Our target is a cyclase/dehydrase from Ectothiorhodospiraceae, with this sequence: MPSISRSELVPYTAVEIYDLVNDVARYPEFIPWCKECEILETSEDTTRARMTFAKGGMEKSFVTANRHQRGKMIDIRLVEGPFQRLEGYWRFRDLGESASKVTLDMEFEFSNRIVAYAFGKVFTQVANTLVDSFARRAREVYGERDVL

We start from this antibody Fv, its heavy chain (HC) and light chain (LC) each numbered sequentially: VH: QVQLTESGPGLVAPSQSLSITCTVSGFSLTDYAVHWVRQPPGKGLEWLVVIGYFDGTRYNSALKSRLSISKDNSKSQVFLKMNSLQTDDTAMYYCARASPMDYWGQGTTLTVSS VL: DIELTQSPATLSVTPGDSVSLSCRASQSIGNKLHWYQQKSHESPRLLIKYASMSLSGIPSRFSGSGSGTDFTLSINSVETEDFGMYFCQQDFGTTLTFGGGTKLEIK

This is the structural model for those sequences.
Amino acid sequence: MPSISRSELVPYTAVEIYDLVNDVARYPEFIPWCKECEILETSEDTTRARMTFAKGGMEKSFVTANRHQRGKMIDIRLVEGPFQRLEGYWRFRDLGESASKVTLDMEFEFSNRIVAYAFGKVFTQVANTLVDSFARRAREVYGERDVL
Amino acid sequence: QVQLTESGPGLVAPSQSLSITCTVSGFSLTDYAVHWVRQPPGKGLEWLVVIGYFDGTRYNSALKSRLSISKDNSKSQVFLKMNSLQTDDTAMYYCARASPMDYWGQGTTLTVSS
Amino acid sequence: DIELTQSPATLSVTPGDSVSLSCRASQSIGNKLHWYQQKSHESPRLLIKYASMSLSGIPSRFSGSGSGTDFTLSINSVETEDFGMYFCQQDFGTTLTFGGGTKLEIK
């Protein structure tokens, strides 16, 4: 069962990175192969969204229900899609006044071998690069910053 | 050094389709998203669509059924298509680099008239 | 869609005056508001991003403030090249929207 555990120290606050990660409607701008994202429902602490990934002739969509606390965490759960299961957990922790540690833990299992063949490489590659994608996005949005 | 240049047909009849091209230089379409924005004569600005550097898109919800966007990274070109044109689609059409829109093209005028 | 209301519609000033332009959002948008200048027959020019972040190449007399629903663009000591239209734009909703604009003109 594929799992991902990534963390990175970034010269941005926990709230700054959280705000990028939680803004799922913008993902098509910078997340590899993310064709579309549709917000289905949202509240102060929950977001339900459909994401569509496409590469070559492959196109797959799934729906997640996220629970989130600003500047602290995002809990990702599958509602529907080509997975037997999908669970994710973002954690954001300030390190002083101008830096933070960003952690993503994710576990997933595709619904069958055909889906794993058609979609598995694309999804796994995106998942492995998510932290780097947000670090790059932070530089675009907030500007370059010194690590110290 | 960063430049964006729009080119299009100028005049189109109602019910037909618009096709306009944004040609960019001084940056790569694999590094920046590009927006389309229009401005009717003497009026304000209306955002149309964005295409990301991995070809993801986000459309103005009111216009989504009539718009499509694509690009060719090797030619440094972004293509906007709009169907079912009406006279109130008459406007200056701009492309602009994200995020946010820090460089704009000069615009290309579209007139929709019978 | 999120509506942005700019006021006043027109500001008539003498060069050297300091002015404030208002933009109000129909819902809270955090700091996701940007300011643009547009002179006659020109493309828009980004002045301020994320409510208050300065940009290289923009004169320091331009500054932005505010968060949530109420935002202000300030111009300290207006110069003759500053006359034109000013637009705010939100980047919070699914559809990006612009305000109706404020015209800054010579008195």
């Amino acid at each position: 069962m594929p799992s991902i555990s990534r963390s990175e120290l970034v010269p941005y606050t926990a709230v700054e990175i959280y705000d990028l990660v939680n803004d799922v409607a913008r993902y098509p701008e910078f997340i590899p192969w993310c064709k579309e994202c549709e917000i289905l429902e949202t509240s102060e602490d929950t977001t339900r969204a459909r994401m569509t990934f496409a590469k070559g002739g492959m196109e797959k969509s799934f729906v997640t229900a996220n629970r989130h606390q600003r500047g602290k965490m995002i809990d990702i759960r599958l509602v529907e899609g080509p997975f037997q299961r999908l669970e994710g957990y973002w954690r954001f922790r300030d390190l002083g006044e101008s830096a933070s540690k960003v952690t993503l833990d994710m576990e997933f299992e595709f619904s069958n071998r055909i889906v794993a063949y058609a979609f598995g490489k694309v999804f796994t590659q995106v998942a492995n690069t998510l932290v780097d994608s947000f670090a790059r996005r932070a530089r675009e949005v907030y500007g370059e910053r010194d690590v110290l | 050094q960063v430049q964006l240049t729009e080119s299009g047909p100028g005049l189109v009849a109602p019910s037909q389709s618009l096709s306009i091209t944004c040609t960019v230089s001084g940056f790569s379409l694999t590094d920046y998203a590009v927006h389309w924005v229009r401005q009717p004569p003497g009026k304000g600005l209306e955002w149309l669509v964005v295409i990301g550097y991995f070809d993801g898109t986000r459309y103005n919800s009111a216009l989504k059924s009539r718009l499509s966007i694509s690009k060719d990274n090797s030619k440094s070109q972004v293509f906007l298509k709009m169907n079912s044109l009406q006279t109130d689609d008459t406007a200056m059409y701009y492309c602009a680099r994200a995020s946010p829109m820090d460089y704009w093209g000069q615009g290309t005028t579209l007139t929709v008239s019978s | 869609d999120i509506e942005l209301t700019q006021s006043p519609a027109t500001l008539s000033v003498t060069p050297g005056d300091s002015v404030s332009l208002s933009c109000r959002a129909s819902q809270s948008i955090g700091n996701k508001l940007h300011w643009y200048q547009q002179k006659s027959h020109e493309s828009p020019r980004l002045l301020i991003k994320y409510a208050s972040m300065s940009l290289s190449g923009i004169p320091s007399r331009f500054s932005g403030s505010g968060s949530g629903t109420d935002f202000t663009l300030s111009i300290n000591s207006v110069e003759t090249e500053d006359f034109g239209m000013y637009f705010c734009q939100q980047d919070f909703g699914t559809t990006l929207t612009f305000g109706g604009g404020t015209k800054l003109e010579i008195k």

Every structure and binding outcome here comes from computation, with no experiment behind it.

The first design pairs HC F54N with LC F92Y, and it is predicted to diminish binding sharply. In the parent sequence, HC F54 in CDR-H2 rests against the target's F30 and P32, while LC F92 in CDR-L3 hydrogen-bonds through its backbone to target R26. The variant cannot be placed reliably. Trading a ring for a small polar amide probably costs hydrophobic packing, but we cannot separate the two swaps.

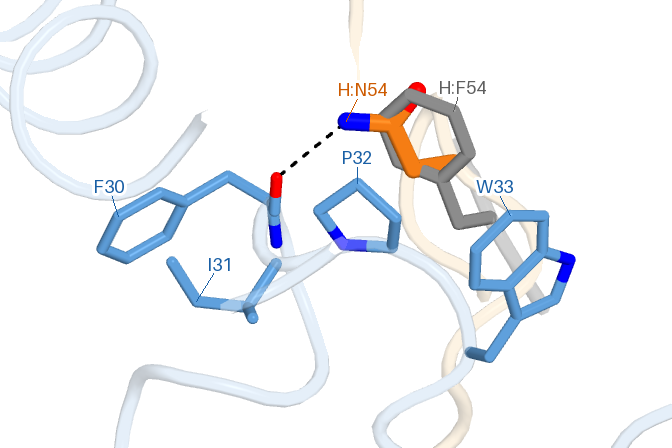
HC F54N beside target F30, I31, P32 and W33, with the old side chain gray, the new one orange and the target's residues blue. Here and below, any dashes link polar atoms that lie close in one sampled model; the description keeps to bonds found in a majority of the models.

Next comes LC Y50F, which is predicted to boost binding. The tyrosine, in CDR-L2, lies against target V141; the phenylalanine reaches both V141 and Y142. This helical patch may suit a ring with no hydroxyl to accommodate. Elsewhere, HC Y32 picks up target E140 and HC F54 picks up target I31, although HC K64 loses its salt bridge to target E36. This becomes the parent sequence.

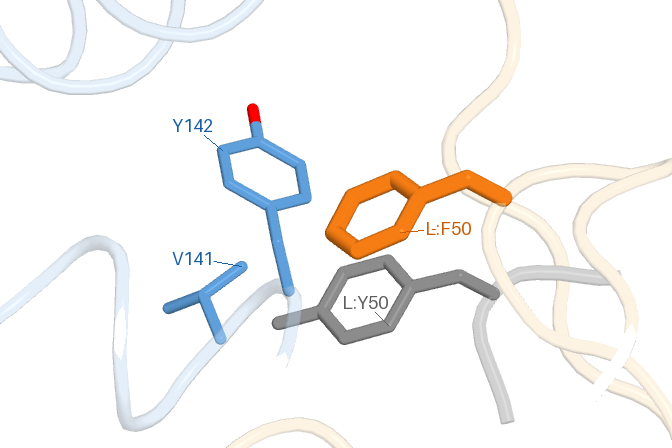
LC Y50F with target V141 and Y142.

With HC V50S, the prediction is diminished binding. The CDR-H2 valine sits against target E29, whereas serine makes no lasting contact. HC A33 and HC H35 now engage that glutamate, but apparently do not make up for the missing nonpolar bulk. We keep the valine.

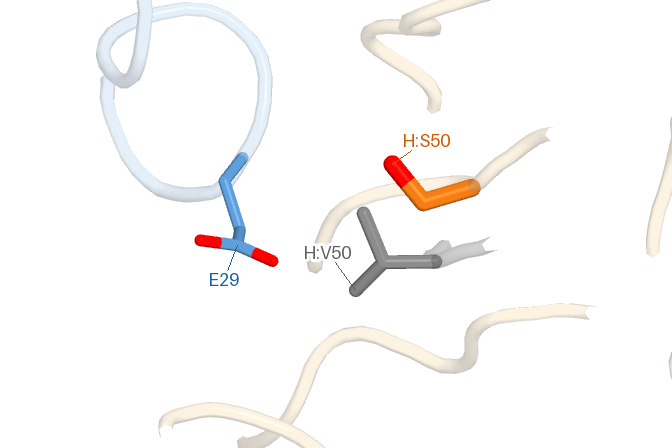
HC V50S next to target E29.

The double swap LC F50V/D91K is predicted to diminish binding greatly. It removes the ring that covers target V141 and Y142, and puts a positive charge where LC D91 forms a salt bridge with target R26. No dependable bound structure emerges. Lost packing and charge repulsion are both plausible causes.

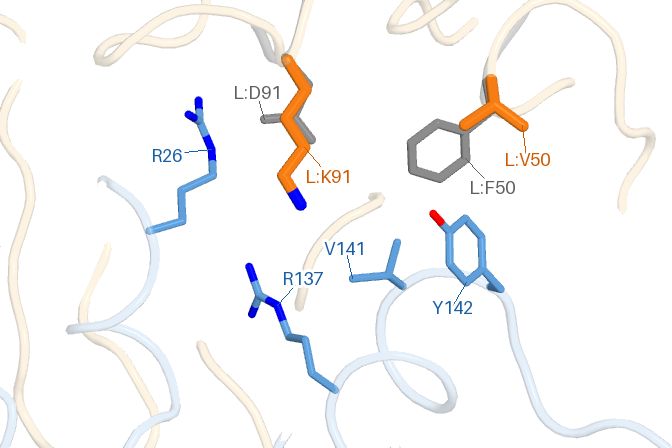
LC F50V/D91K laid onto the parent's pose, with target R26, R137, V141 and Y142.

Now take HC Y53P/S99T, which is predicted to diminish binding. HC Y53 makes a backbone hydrogen bond with target E29, lies against F30, R136 and E140, and hydrogen-bonds to E140. Proline, with neither an aromatic ring nor a backbone NH, only grazes target E29 and F30. In CDR-H3, HC T99 hydrogen-bonds to target E29, replacing the serine's backbone bond to E140. The proline looks the likelier culprit, though it is never tested alone.

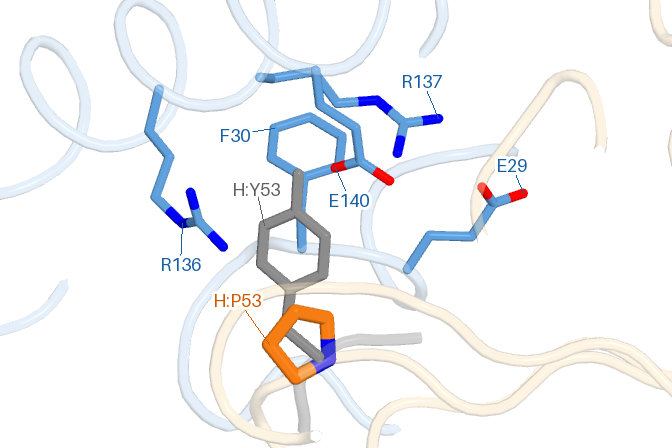
HC Y53P among target E29, F30, R136, R137 and E140.

For HC D31R/G52F, we see a steep fall in predicted binding. In the parent sequence, HC D31 in CDR-H1 just brushes target E140, and HC G52 in CDR-H2 just brushes target E29. With two large side chains there, the complex is too uncertain to read. Crowding could be responsible, as could the reversed charge near target R136.

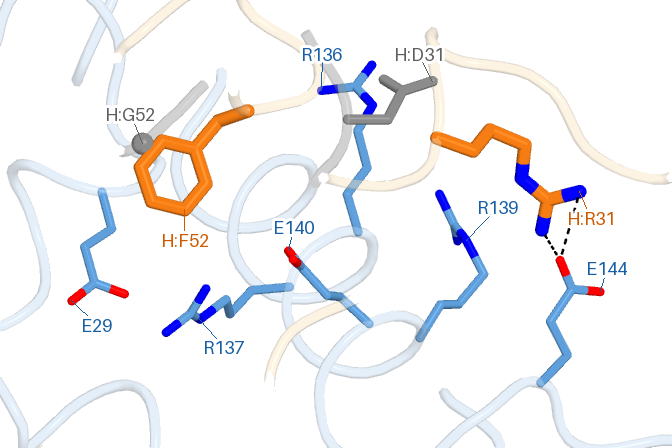
HC D31R/G52F with target E29, R136, R137, R139, E140 and E144.

On its own, HC S99L is predicted to diminish binding substantially. The serine's backbone hydrogen bond to target E140 disappears, and leucine only skims target R26 and V141. The losses spread: HC F54 leaves target I31, LC K49 loses its bond to the backbone of target V141, and LC M53 leaves target Y142. Perhaps the larger side chain nudges both chains out of position.

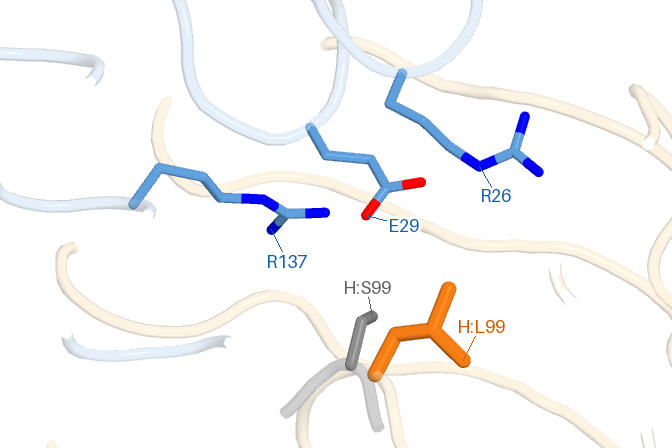
HC S99L near target R26, E29 and R137.

Back on the light chain, LC F50R is predicted to diminish binding by a wide margin. Arginine still leans on target Y142 but gives up V141, and the salt bridge from LC D91 to target R26 goes too. A flexible, charged side chain seems a poor substitute for a ring on this largely nonpolar patch.

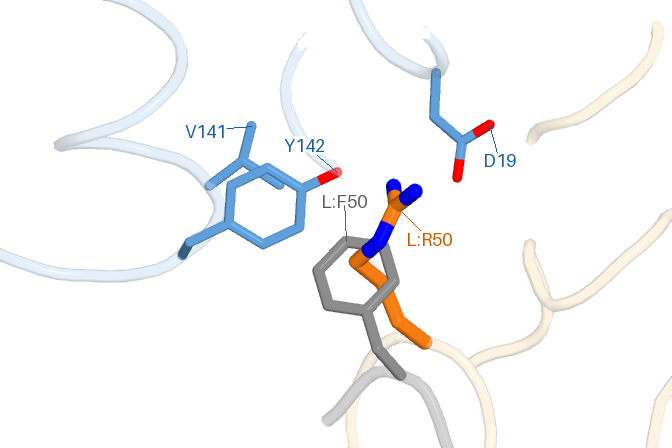
LC F50R with target D19, V141 and Y142.

Combining HC F54L with LC L96I is predicted to diminish binding strongly. HC L54 keeps target I31 and P32 but misses F30, and neighbouring HC Y53 lets go of target E140. In CDR-L3, LC L96 has only a glancing contact with target R26, and isoleucine has no consistent one. This suggests the HC ring matters, although the LC swap may contribute.

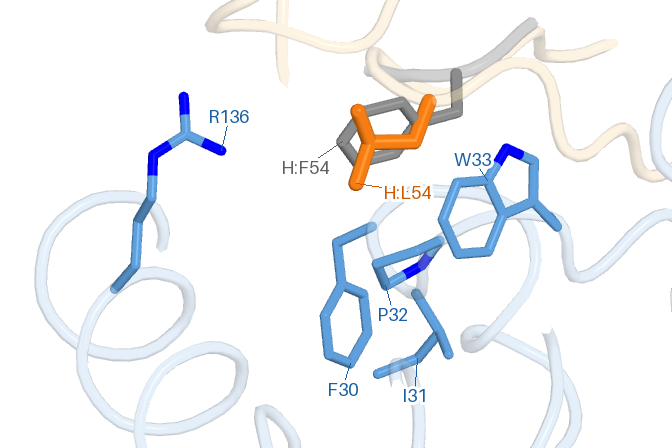
HC F54L beside target F30, I31, P32, W33 and R136.

The design carrying HC A33T/F54Y is predicted to boost binding. In CDR-H1, alanine hardly reaches target E29 and E140; threonine nestles against E29 and hydrogen-bonds to E140 through both backbone and side chain. HC Y54 keeps the ring's contacts with target F30, I31 and P32, and adds a hydrogen bond to R136. That arginine also gains a backbone bond from HC T30 and a salt bridge from HC D31. Both new hydroxyls appear to find partners, so neither swap gets sole credit. Both enter the parent sequence.

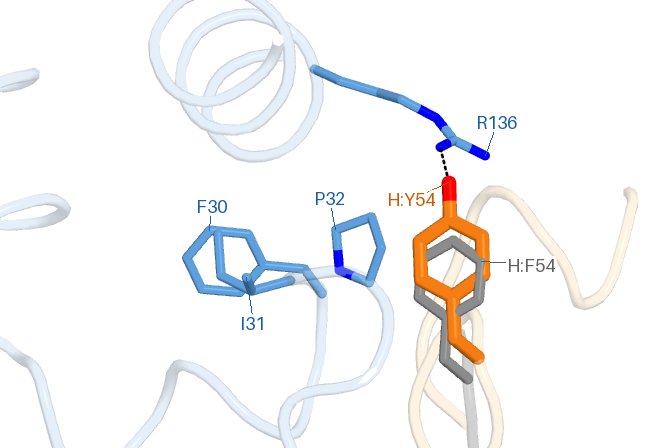
HC F54Y with target F30, I31, P32 and R136.

A single swap, HC G52N, is predicted to diminish binding severely. Glycine scarcely meets target E29, yet with asparagine the antibody has no convincing placement. So the contacts explain little. There may be no room for a side chain, or the loop may need a backbone shape that glycine adopts most easily.

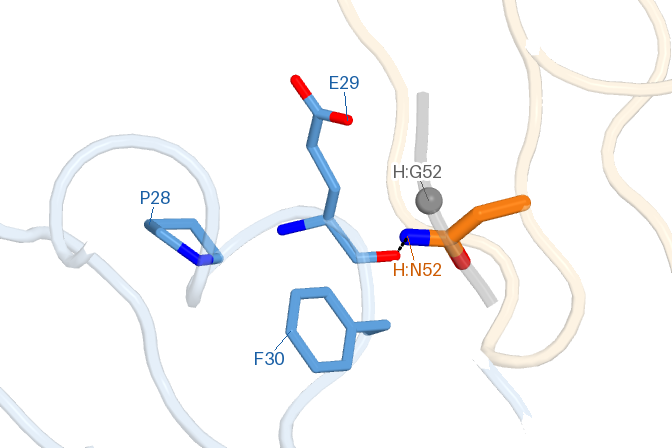
HC G52N near target P28, E29 and F30.

Predicted binding under HC G52R/Y54L drops heavily. The glycine beside target E29 is replaced, as is the tyrosine that covers target F30, I31 and P32 and bonds to R136. We have no trustworthy structure to apportion the loss, but it agrees with the earlier losses involving these positions.

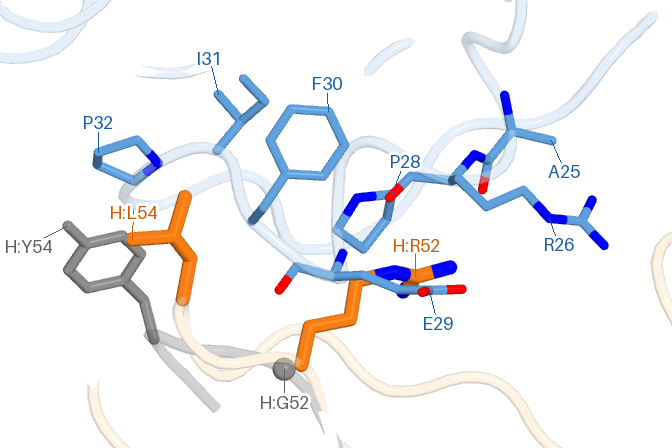
HC G52R/Y54L laid onto the parent's pose, with target A25, R26 and P28 through P32.

Further along CDR-H2, HC G56E is predicted to boost binding. This glycine only brushes target P28 and C34, while glutamate settles against P28 and K35. The lysine's positive charge may help, but no salt bridge appears, so added packing is the safer reading. Elsewhere, LC K49 comes to rest on target Y142, HC V50 slips off target E29, and LC K32 nears the like charge of target R26. We carry this swap forward.

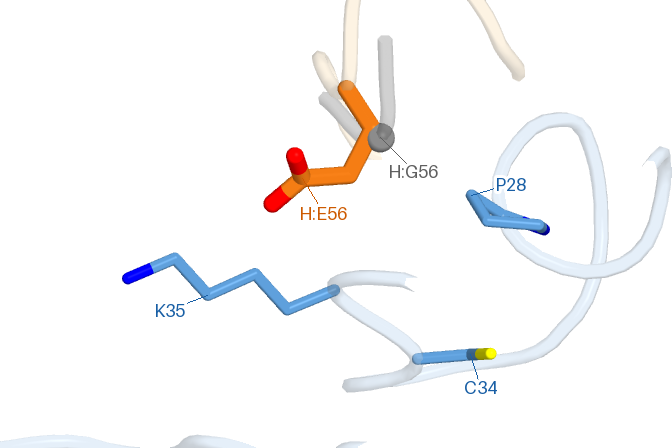
HC G56E with target P28, C34 and K35.

Turning to HC Y53K, we find it is predicted to diminish binding. Lysine keeps the backbone bond with target E29 and the contact with F30, and even forms a salt bridge with E140. But the ring's packing against target R136 and E140 is gone, along with the bond from HC Y54 to target R136 and the bridge from LC D91 to target R26. The new charge pair seems not to repay those losses, so tyrosine stays.

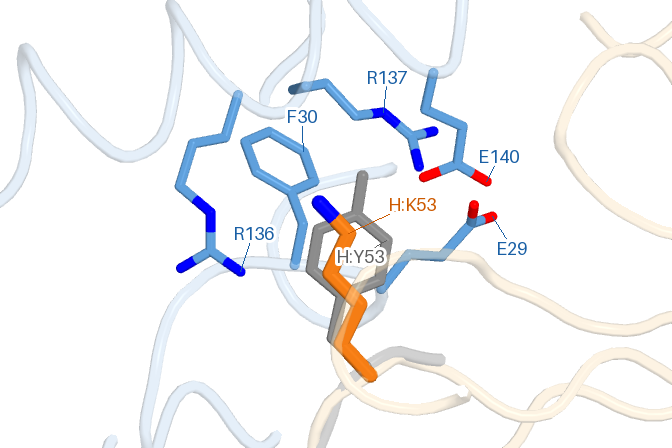
HC Y53K among target E29, F30, R136, R137 and E140.

HC Y32V is predicted to leave binding about the same. Either side chain at this CDR-H1 position rests against target E140, so the ring appears dispensable. LC K49 stops packing against target Y142, at little evident cost. The parent sequence stays as it is.

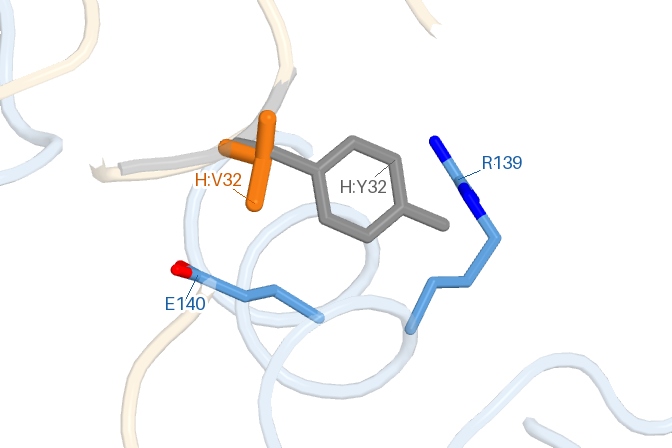
HC Y32V beside target R139 and E140.

The best design therefore carries HC A33T/F54Y/G56E and LC Y50F. Its interface is confidently modelled, and its predicted binding is far better than the starting antibody's. Here is its sequence: VH: QVQLTESGPGLVAPSQSLSITCTVSGFSLTDYTVHWVRQPPGKGLEWLVVIGYYDETRYNSALKSRLSISKDNSKSQVFLKMNSLQTDDTAMYYCARASPMDYWGQGTTLTVSS VL: DIELTQSPATLSVTPGDSVSLSCRASQSIGNKLHWYQQKSHESPRLLIKFASMSLSGIPSRFSGSGSGTDFTLSINSVETEDFGMYFCQQDFGTTLTFGGGTKLEIK

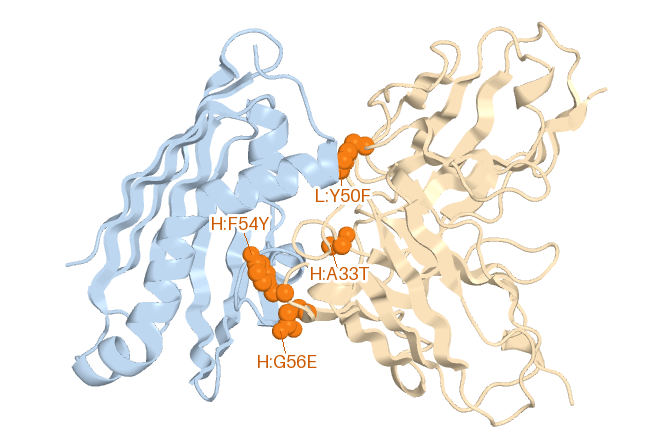
The whole final complex, with the target pale blue, the binder pale orange and the side chains that differ from the start as orange spheres.

So what does this target want? The predictions favor aromatic rings at three places: HC Y53 against target F30, R136 and E140; HC Y54 on the target's F30 to P32 loop; and LC F50, without a hydroxyl, on target V141 and Y142. Around them, the favored design has threonine at HC 33 bonding to target E140, and glutamate at HC 56 reaching target P28 and K35. It also retains complementary charges: HC D31 with target R136, HC R58 with target E29, LC K32 with target D23, and LC D91 with target R26, which the CDR-L3 backbone holds as well.

The predictions also favor keeping glycine at HC 52, a small serine at HC 99 and valine over serine at HC 50, while HC 32 tolerates valine. What they discourage is adding bulk at HC 52 or HC 99, or trading the key rings for charged or aliphatic side chains, even when a new salt bridge is on offer.